Reading a Nanobody Interface on gp16, One Mutation at a Time

How does a small antibody domain hold a surface that is greasy in the middle and acidic along one edge? That is the problem posed by this site on the Mu-like prophage protein gp16 from Rhodobacterales. A binder has to cover the oily helix faces without burying charges that have no partner, and it has to offer the acidic side chains something they can pair with. The binder here is a nanobody, a single antibody domain of 118 residues. All the structures and all the binding outcomes below are computed predictions; none has been measured.

Target sequence: MTISTNQLKLLWTAKTKVRLKDDDFRVALIHLTGCTSTKELDTDGFDVMMGLMEWMGFNPVSAHGPNYGDRPGMASFRQIEFIRTLWHEYTGGKAGEDELNKWLLSKWKLSSLRFLRADKAGKVITALKVMKSRAA

Starting nanobody: QVQLVESGGGLVQPGGSLRLSCAASGFTFSSAQMNWYRQVPGQGLEWVTSIYSNGNIYYADSVKGRFTVSRDNPKSTVSLQMNSLKPEDTGVYYCMALVRERRSKTHWGQGTQVTVSS

Backbone model:
Amino acid sequence: MTISTNQLKLLWTAKTKVRLKDDDFRVALIHLTGCTSTKELDTDGFDVMMGLMEWMGFNPVSAHGPNYGDRPGMASFRQIEFIRTLWHEYTGGKAGEDELNKWLLSKWKLSSLRFLRADKAGKVITALKVMKSRAA
Amino acid sequence: QVQLVESGGGLVQPGGSLRLSCAASGFTFSSAQMNWYRQVPGQGLEWVTSIYSNGNIYYADSVKGRFTVSRDNPKSTVSLQMNSLKPEDTGVYYCMALVRERRSKTHWGQGTQVTVSS
Repeated sequence: MTISTNQLKLLWTAKTKVRLKDDDFRVALIHLTGCTSTKELDTDGFDVMMGLMEWMGFNPVSAHGPNYGDRPGMASFRQIEFIRTLWHEYTGGKAGEDELNKWLLSKWKLSSLRFLRADKAGKVITALKVMKSRAA
Repeated sequence: QVQLVESGGGLVQPGGSLRLSCAASGFTFSSAQMNWYRQVPGQGLEWVTSIYSNGNIYYADSVKGRFTVSRDNPKSTVSLQMNSLKPEDTGVYYCMALVRERRSKTHWGQGTQVTVSS
């Protein structure tokens, strides 16, 4: 029993939002579900693929993957990890991702790190370094 | 509660070798499909290899002949022997378990950094 049109649309929306390349998506589809096309998916295979999307950061409220994947024009894995490290050091571990997102929205008009473009990543890192050094 | 802990990453020169290990707990390891993925700078998330509960093994074309995956069901451990390493193998390597019980679920480790550089 194949998944509905609405489930297909949700999966494609998630894939687009996490910026997973078509080839990588197809490889994951084959090896995690045994399907060569999303039209072949049953509910179990759909849940597996949505689990991957959620790990990569599809859930905008609570769950973000450790690095959001490496995406053209966006902040790299290394930059994302470094920003989180600086935030942890600046806040002494007392503020988490929710507080970081509030700061990003306030100062950079970004809802989360997954939307940080490469050309701004260096500026955010520099700002956090200055903030951390002055808080010491 | 499921835990996957990767280890064995590090800095190595081109042509070198590393052995990654993933220690698993909180699920029936022998019935899970175990997978290695990597997050490669500039390339995004890439599948590396899968080892199924029945022992079947599949590799990405880019690693065939250089990488060997294995599992030790009694120790709940999956390993990835990486030989003839290249700079393009640089990335964060993730262990992932696909557990097929009543509903299939994926579980991911924290990742271990592999850097191949002169």

Residues are numbered straight along each chain, not by an antibody scheme. On the target, the greasy surface includes V27, L32, V48, L52, W55 and M56, the acidic residues include D44 and D47, and H31 lies close by. In the starting model, the nanobody's framework covers W55 and its neighbors, while its third loop, CDR3, reaches L32, V48 and the two aspartates. Each round below makes one mutation in the template, which is the best design so far.

1. Y52 sits in the nanobody's second loop, CDR2, where its side chain hydrogen-bonds to the backbone of the target's H31. Would Y52Q help or hurt the interaction with the target? Hurt, according to the prediction, so the starting design remains the template. The model does not place Q52 reliably, so its contacts can't be read. Glutamine can still form hydrogen bonds, but it has no aromatic ring, and that loss is a likely reason.

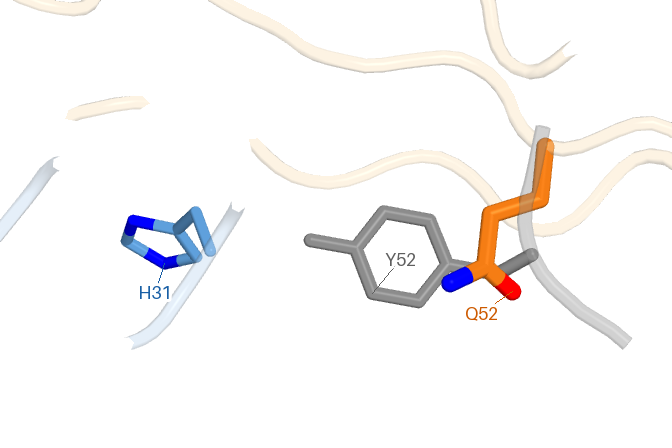
Close-up of Y52Q with target residue H31; the old side chain is gray, the new one orange and the target blue. Throughout, dashed lines are the polar contacts of just the one model drawn; a bond that most other predictions lack is treated as absent in the text.

2. L98, in CDR3, presses its greasy side chain against L32 and V48 of the target. True or false: the L98G variant would outperform the template in binding the target. False; it is predicted to underperform, and the template is unchanged. The model gives no dependable position for G98. Glycine has no side chain to fill the space between two oily target residues, which probably accounts for the loss.

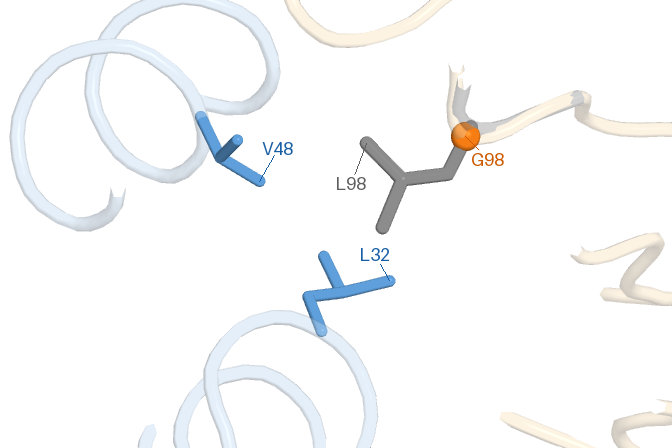
Close-up of L98G, laid onto the earlier design's pose, with target residues L32 and V48.

3. R103, also in CDR3, forms a salt bridge with the target's D47. Describe how the R103Y variant binds the target compared with the template. It is predicted to bind more weakly, and R103 stays. Where Y103 would settle is unclear in the model. Tyrosine is large and can hydrogen-bond, but it carries no positive charge to pair with an aspartate, so the missing charge is the simplest explanation.

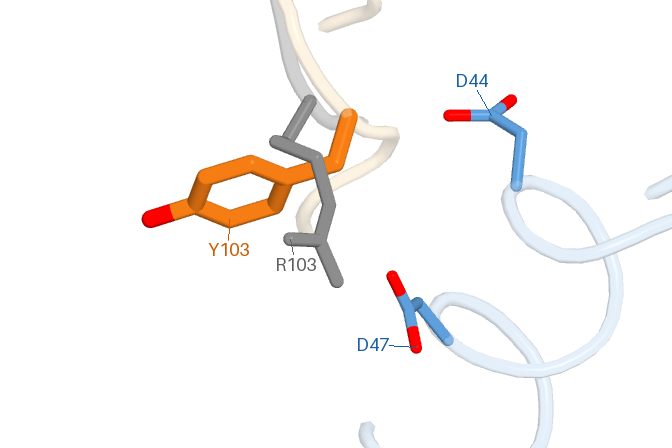
Close-up of R103Y, laid onto the earlier design's pose, with target residues D44 and D47.

4. Back at L98, which lies against the target's L32 and V48, the next mutation keeps the side chain greasy and the same size but moves its branch point. May I ask you to tell me whether the L98I variant binds the target less or more avidly than the template? Far more avidly, by prediction, and L98I becomes the new template. I98 touches the same two target residues. Around it, the nanobody's Y37 now meets L32 and T106 meets V48, while S104 loses one hydrogen bond to D44 but rests against it. Isoleucine's shape, branched close to the backbone, may suit this spot better, though the contacts alone don't prove it.

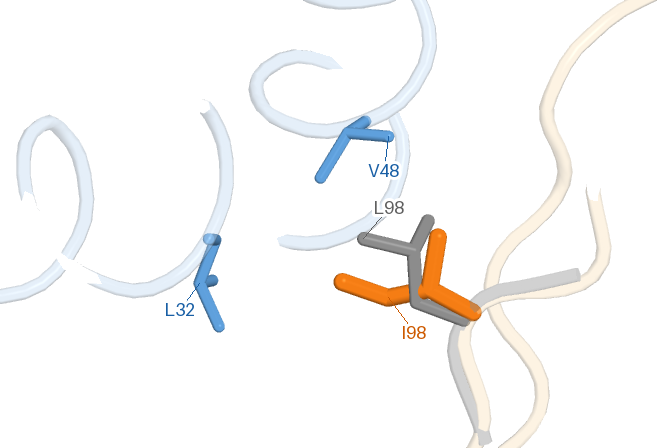
Close-up of L98I, with the old binder laid onto the new pose and target residues L32 and V48.

5. R103 still pairs with the target's D47 in the new template. Does R103E help or hurt? It hurts, and the predicted loss is large, so the arginine is kept. The model can't settle on a position for E103. The likely reason is charge: glutamate is negative, and it would face the target's own negative aspartates, where repulsion replaces attraction.

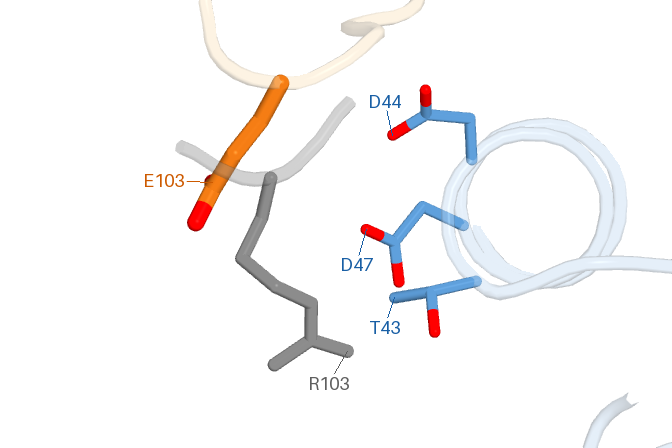
Close-up of R103E with target residues T43, D44 and D47.

6. T106, near the end of CDR3, leans on the target's V48. Would T106V help or hurt the interaction with the target? It is expected to hurt badly, and T106 stays in the template. The model offers no trustworthy placement for V106. This result is hard to explain. Valine is about the size of threonine and greasier, which ought to suit a valine neighbor. What it lacks is threonine's hydroxyl, but no contact in the model shows that group at work.

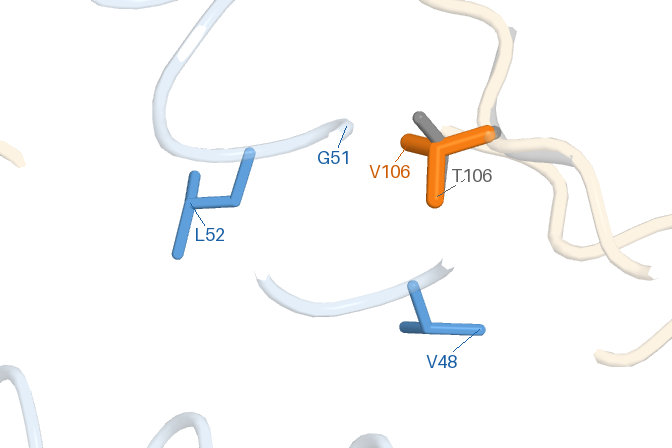
Close-up of T106V, laid onto the earlier design's pose, with target residues V48, G51 and L52.

7. R100, in CDR3, uses its side chain to hydrogen-bond to the backbone of the target's L32. True or false: the R100V variant would outperform the template in binding the target. False; the prediction is that it would fall far short, and the template holds. V100 has no clear position in the model. Valine's side chain can neither form a hydrogen bond nor carry a charge, so the arginine's polar role probably goes unfilled.

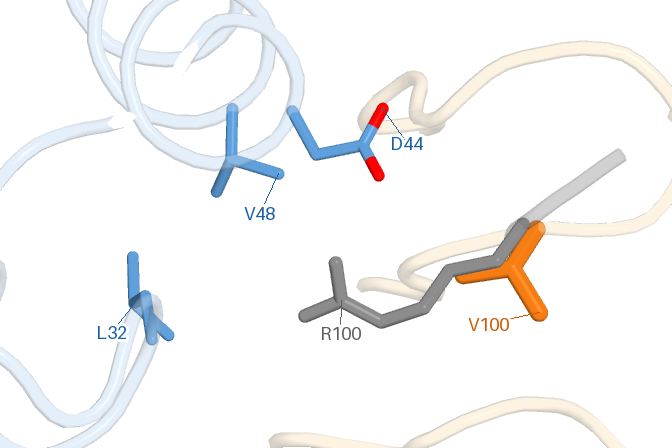
Close-up of R100V, laid onto the earlier design's pose, with target residues L32, D44 and V48.

8. N35, at the end of the nanobody's first loop, CDR1, makes only slight contact with the target's L32. Describe how the N35Y variant binds the target compared with the template. It is predicted to bind much more weakly, so N35 is retained. The model leaves the position of Y35 uncertain. Tyrosine is far bulkier than asparagine, and there may be too little room for it here, although the model shows no specific clash to confirm this.

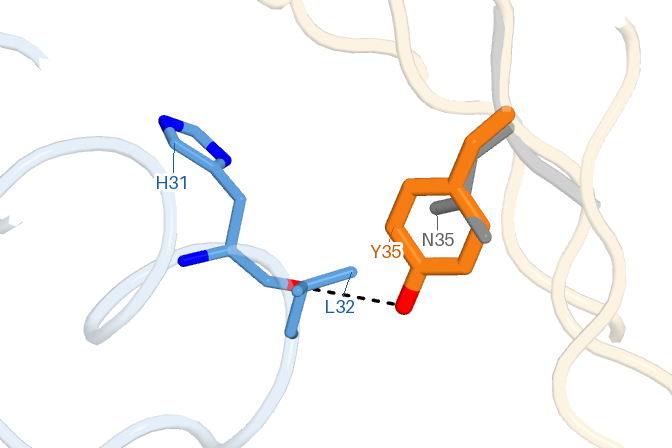
Close-up of N35Y with target residues H31 and L32.

9. I98 now fills the place against the target's L32 and V48. May I ask you to tell me whether the I98Y variant binds the target less or more avidly than the template? Much less avidly, the prediction says, and I98 stays. No reliable position emerges for Y98. Tyrosine offers plenty of surface, but it is larger than isoleucine and has a polar tip, a probable mismatch for a spot that held a compact, wholly greasy side chain.

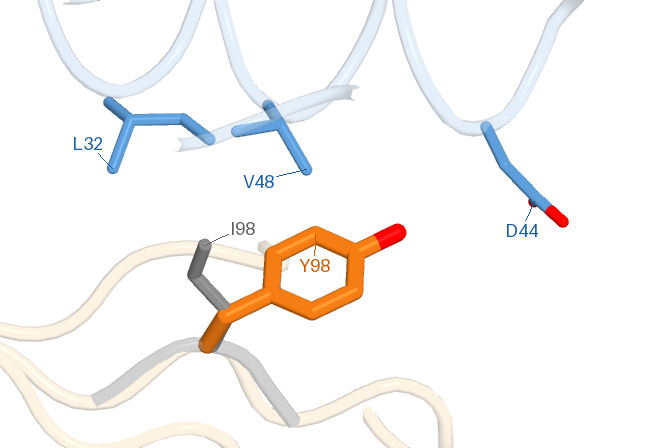
Close-up of I98Y, laid onto the earlier design's pose, with target residues L32, D44 and V48.

10. Y52 in CDR2 still has its side-chain hydrogen bond to the backbone of the target's H31. Does Y52W help or hurt? It helps, by prediction, and Y52W joins L98I in the template. W52 no longer makes that hydrogen bond and instead has light contact with H31, L32 and G34 of the target. Since glutamine did worse here and tryptophan does better, a broad aromatic surface seems to matter more at this position than the hydrogen bond.

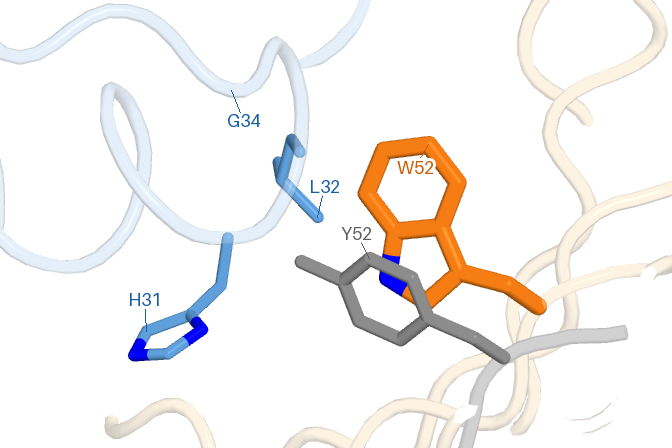
Close-up of Y52W with target residues H31, L32 and G34.

11. S50, at the start of CDR2, lies near the target's H31 but has little contact with it. Would S50D help or hurt the interaction with the target? Hurt, with a large predicted loss, and the serine stays. D50 touches H31 as lightly as the serine did, and elsewhere R103 comes up against the target's T43. Those contacts don't account for so big a drop. Aspartate is bulkier than serine as well as charged, and either trait could be at fault.

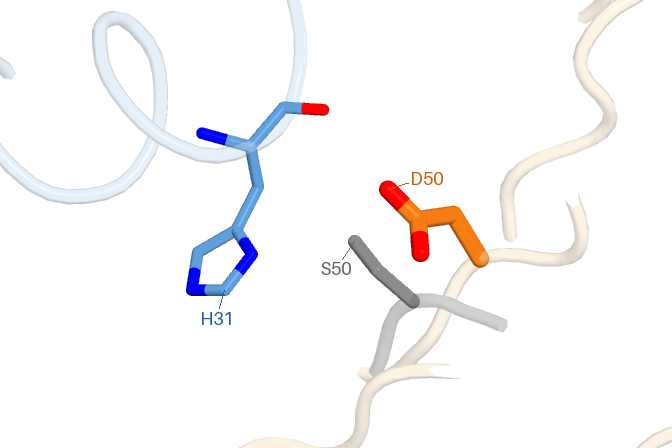
Close-up of S50D with target residue H31.

12. S50 and its faint contact with the target's H31 come up again, this time with a large aromatic replacement. True or false: the S50Y variant would outperform the template in binding the target. False; it is predicted to do far worse, and the template is kept. The model can't fix Y50 in place. Tyrosine is much larger than serine, so crowding is a reasonable guess.

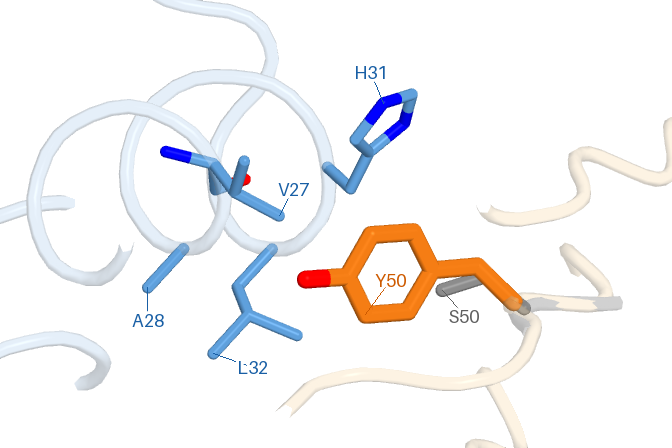
Close-up of S50Y, laid onto the earlier design's pose, with target residues V27, A28, H31 and L32.

13. M96, at the start of CDR3, lies against the target's L32. Describe how the M96L variant binds the target compared with the template. Its predicted binding is far weaker, and M96 remains. L96 still meets L32, but the nanobody as a whole shifts on the target. Both side chains are greasy, so the difference may come from shape: leucine is shorter and more branched than methionine. The single listed contact can't settle the question.

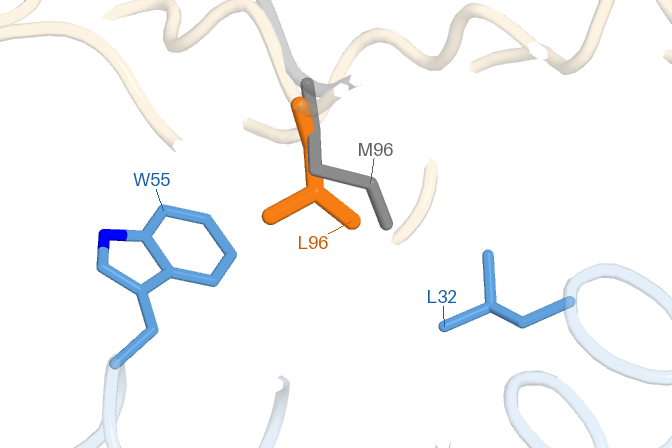
Close-up of M96L with target residues L32 and W55.

14. S50 is still the small residue beside the target's H31. May I ask you to tell me whether the S50H variant binds the target less or more avidly than the template? Far less avidly, by prediction, so the serine is kept once more. H50 has no well-defined position in the model. Aspartate, tyrosine and histidine differ in charge and character, but all are larger than serine, which makes limited space the most economical explanation.

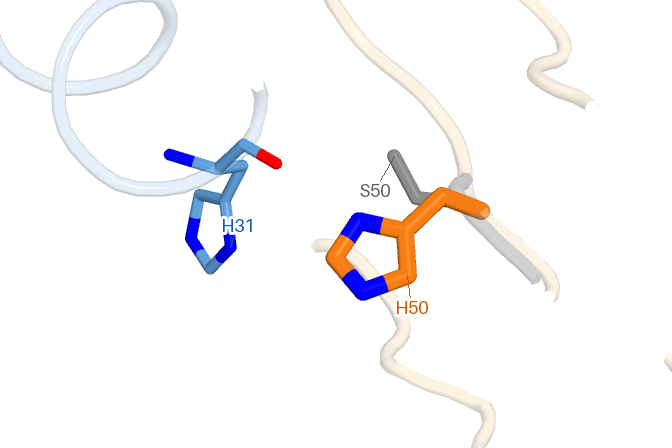
Close-up of S50H with target residue H31.

15. S104, in CDR3, hydrogen-bonds to the target's D44 and rests against it. Does S104L help or hurt? It is predicted to help, and S104L enters the template beside L98I and Y52W. L104 stays against D44 and adds contact with V48. R100 gives up its hydrogen bond to the backbone of L32 and, in the resulting model, forms a salt bridge with D44. The gain probably reflects leucine's larger greasy surface meeting V48, which seems to outweigh the lost hydrogen bonds.

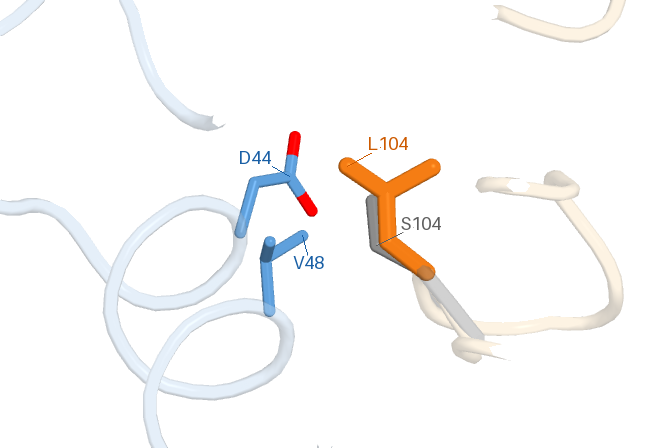
Close-up of S104L, with the old binder laid onto the new pose and target residues D44 and V48.

16. Y58, in CDR2, sets its ring against the target's H31. Would Y58R help or hurt the interaction with the target? Hurt, the prediction says, and Y58 stays. R58 still lies against H31, so the contact survives but its character changes. A flat aromatic ring gives way to a flexible, positively charged chain, which is probably a poorer partner for histidine.

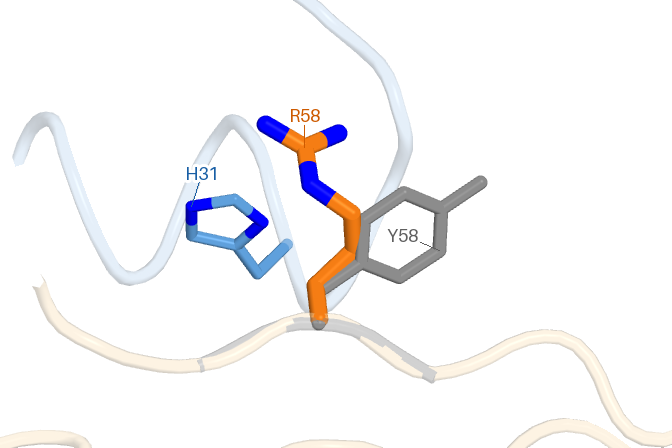
Close-up of Y58R, with the old binder laid onto the new pose and target residue H31.

17. R102, in CDR3, has no lasting contact with the target. True or false: the R102G variant would outperform the template in binding the target. False; the two are predicted to come out about even, and the template is left as it is. G102 has no lasting contact either, though the nanobody's pose shifts somewhat. With no contact to lose, a near tie is unsurprising.

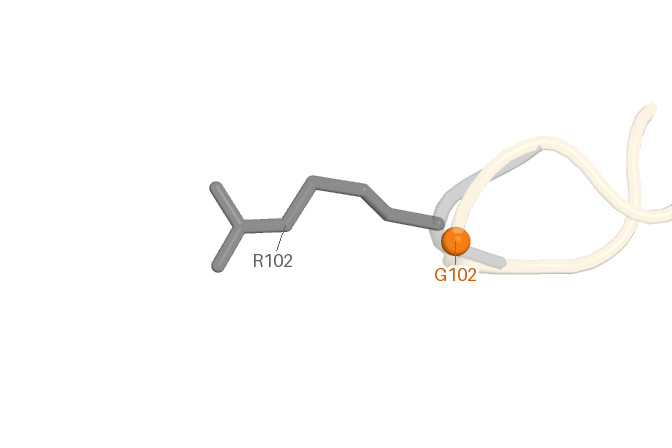
Close-up of R102G, with the old binder laid onto the new pose; no target residue is close enough to be drawn.

18. I98 remains against the target's L32 and V48, and the proposed replacement is also greasy, but longer and unbranched. Describe how the I98M variant binds the target compared with the template. It is predicted to bind far more weakly, and I98 stays. The model finds no firm position for M98. Greasiness alone is evidently not enough in these predictions; methionine's long, flexible chain may fill the spot less well than compact isoleucine.

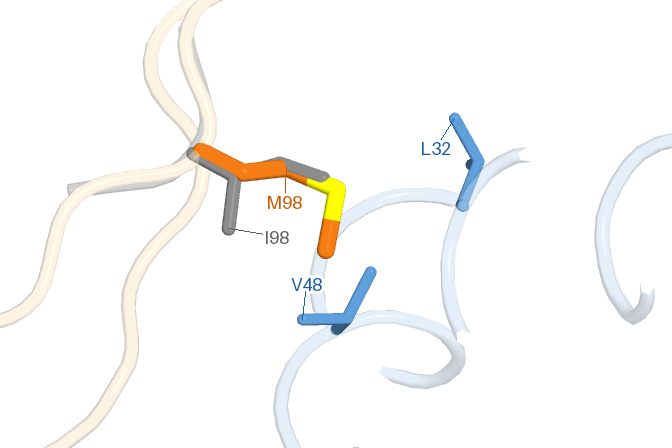
Close-up of I98M, laid onto the earlier design's pose, with target residues L32 and V48.

The best design is therefore the template set in round 15. It carries Y52W, L98I and S104L, and its binding is predicted to be far better than that of the starting nanobody.

Final nanobody: QVQLVESGGGLVQPGGSLRLSCAASGFTFSSAQMNWYRQVPGQGLEWVTSIWSNGNIYYADSVKGRFTVSRDNPKSTVSLQMNSLKPEDTGVYYCMAIVRERRLKTHWGQGTQVTVSS

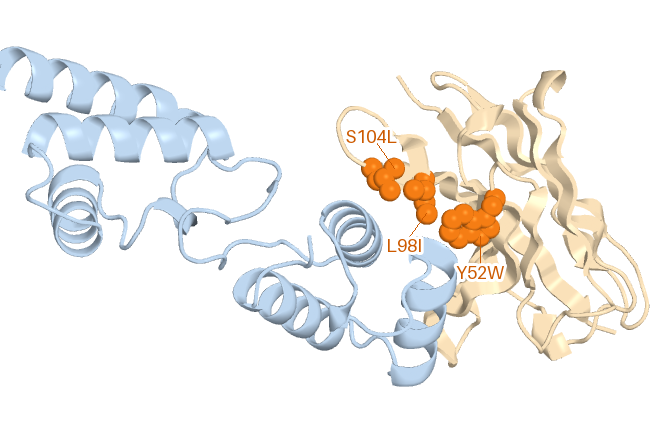
The whole final complex, with the target pale blue, the binder pale orange, and the side chains that differ from the start shown as orange spheres.

What, then, does this target want from a binder? The predictions favor a compact greasy center in CDR3. Position 98, set between the target's L32 and V48, is the most closely tested: isoleucine does far better than leucine, and glycine, tyrosine and methionine all fall short. Leucine at 104 adds to the contact with V48, and methionine at 96 is preferred to leucine against L32.

Around that center, the predictions favor positive charge facing the target's acids. R103 pairs with D47, and neither an uncharged tyrosine nor a negative glutamate replaces it. R100 pairs with D44 in the final model, and valine there is costly.

Beside H31, aromatic side chains do best: tryptophan over tyrosine over glutamine at 52, and tyrosine over arginine at 58. Position 50 favors a small serine, and N35 should not become tyrosine. T106 is best kept, for reasons the contacts don't reveal, while R102 looks free to change, at least to glycine.

The framework residues L45, W47, Y94 and W108 cover V27, H31, L52, W55 and M56, and Q33 hydrogen-bonds to the backbone of H31. None of these was varied, so their value is inferred from contacts alone. What the predictions advise against is negative charge facing D44 and D47, bulk in the tight positions, and the assumption that one greasy side chain can stand in for another.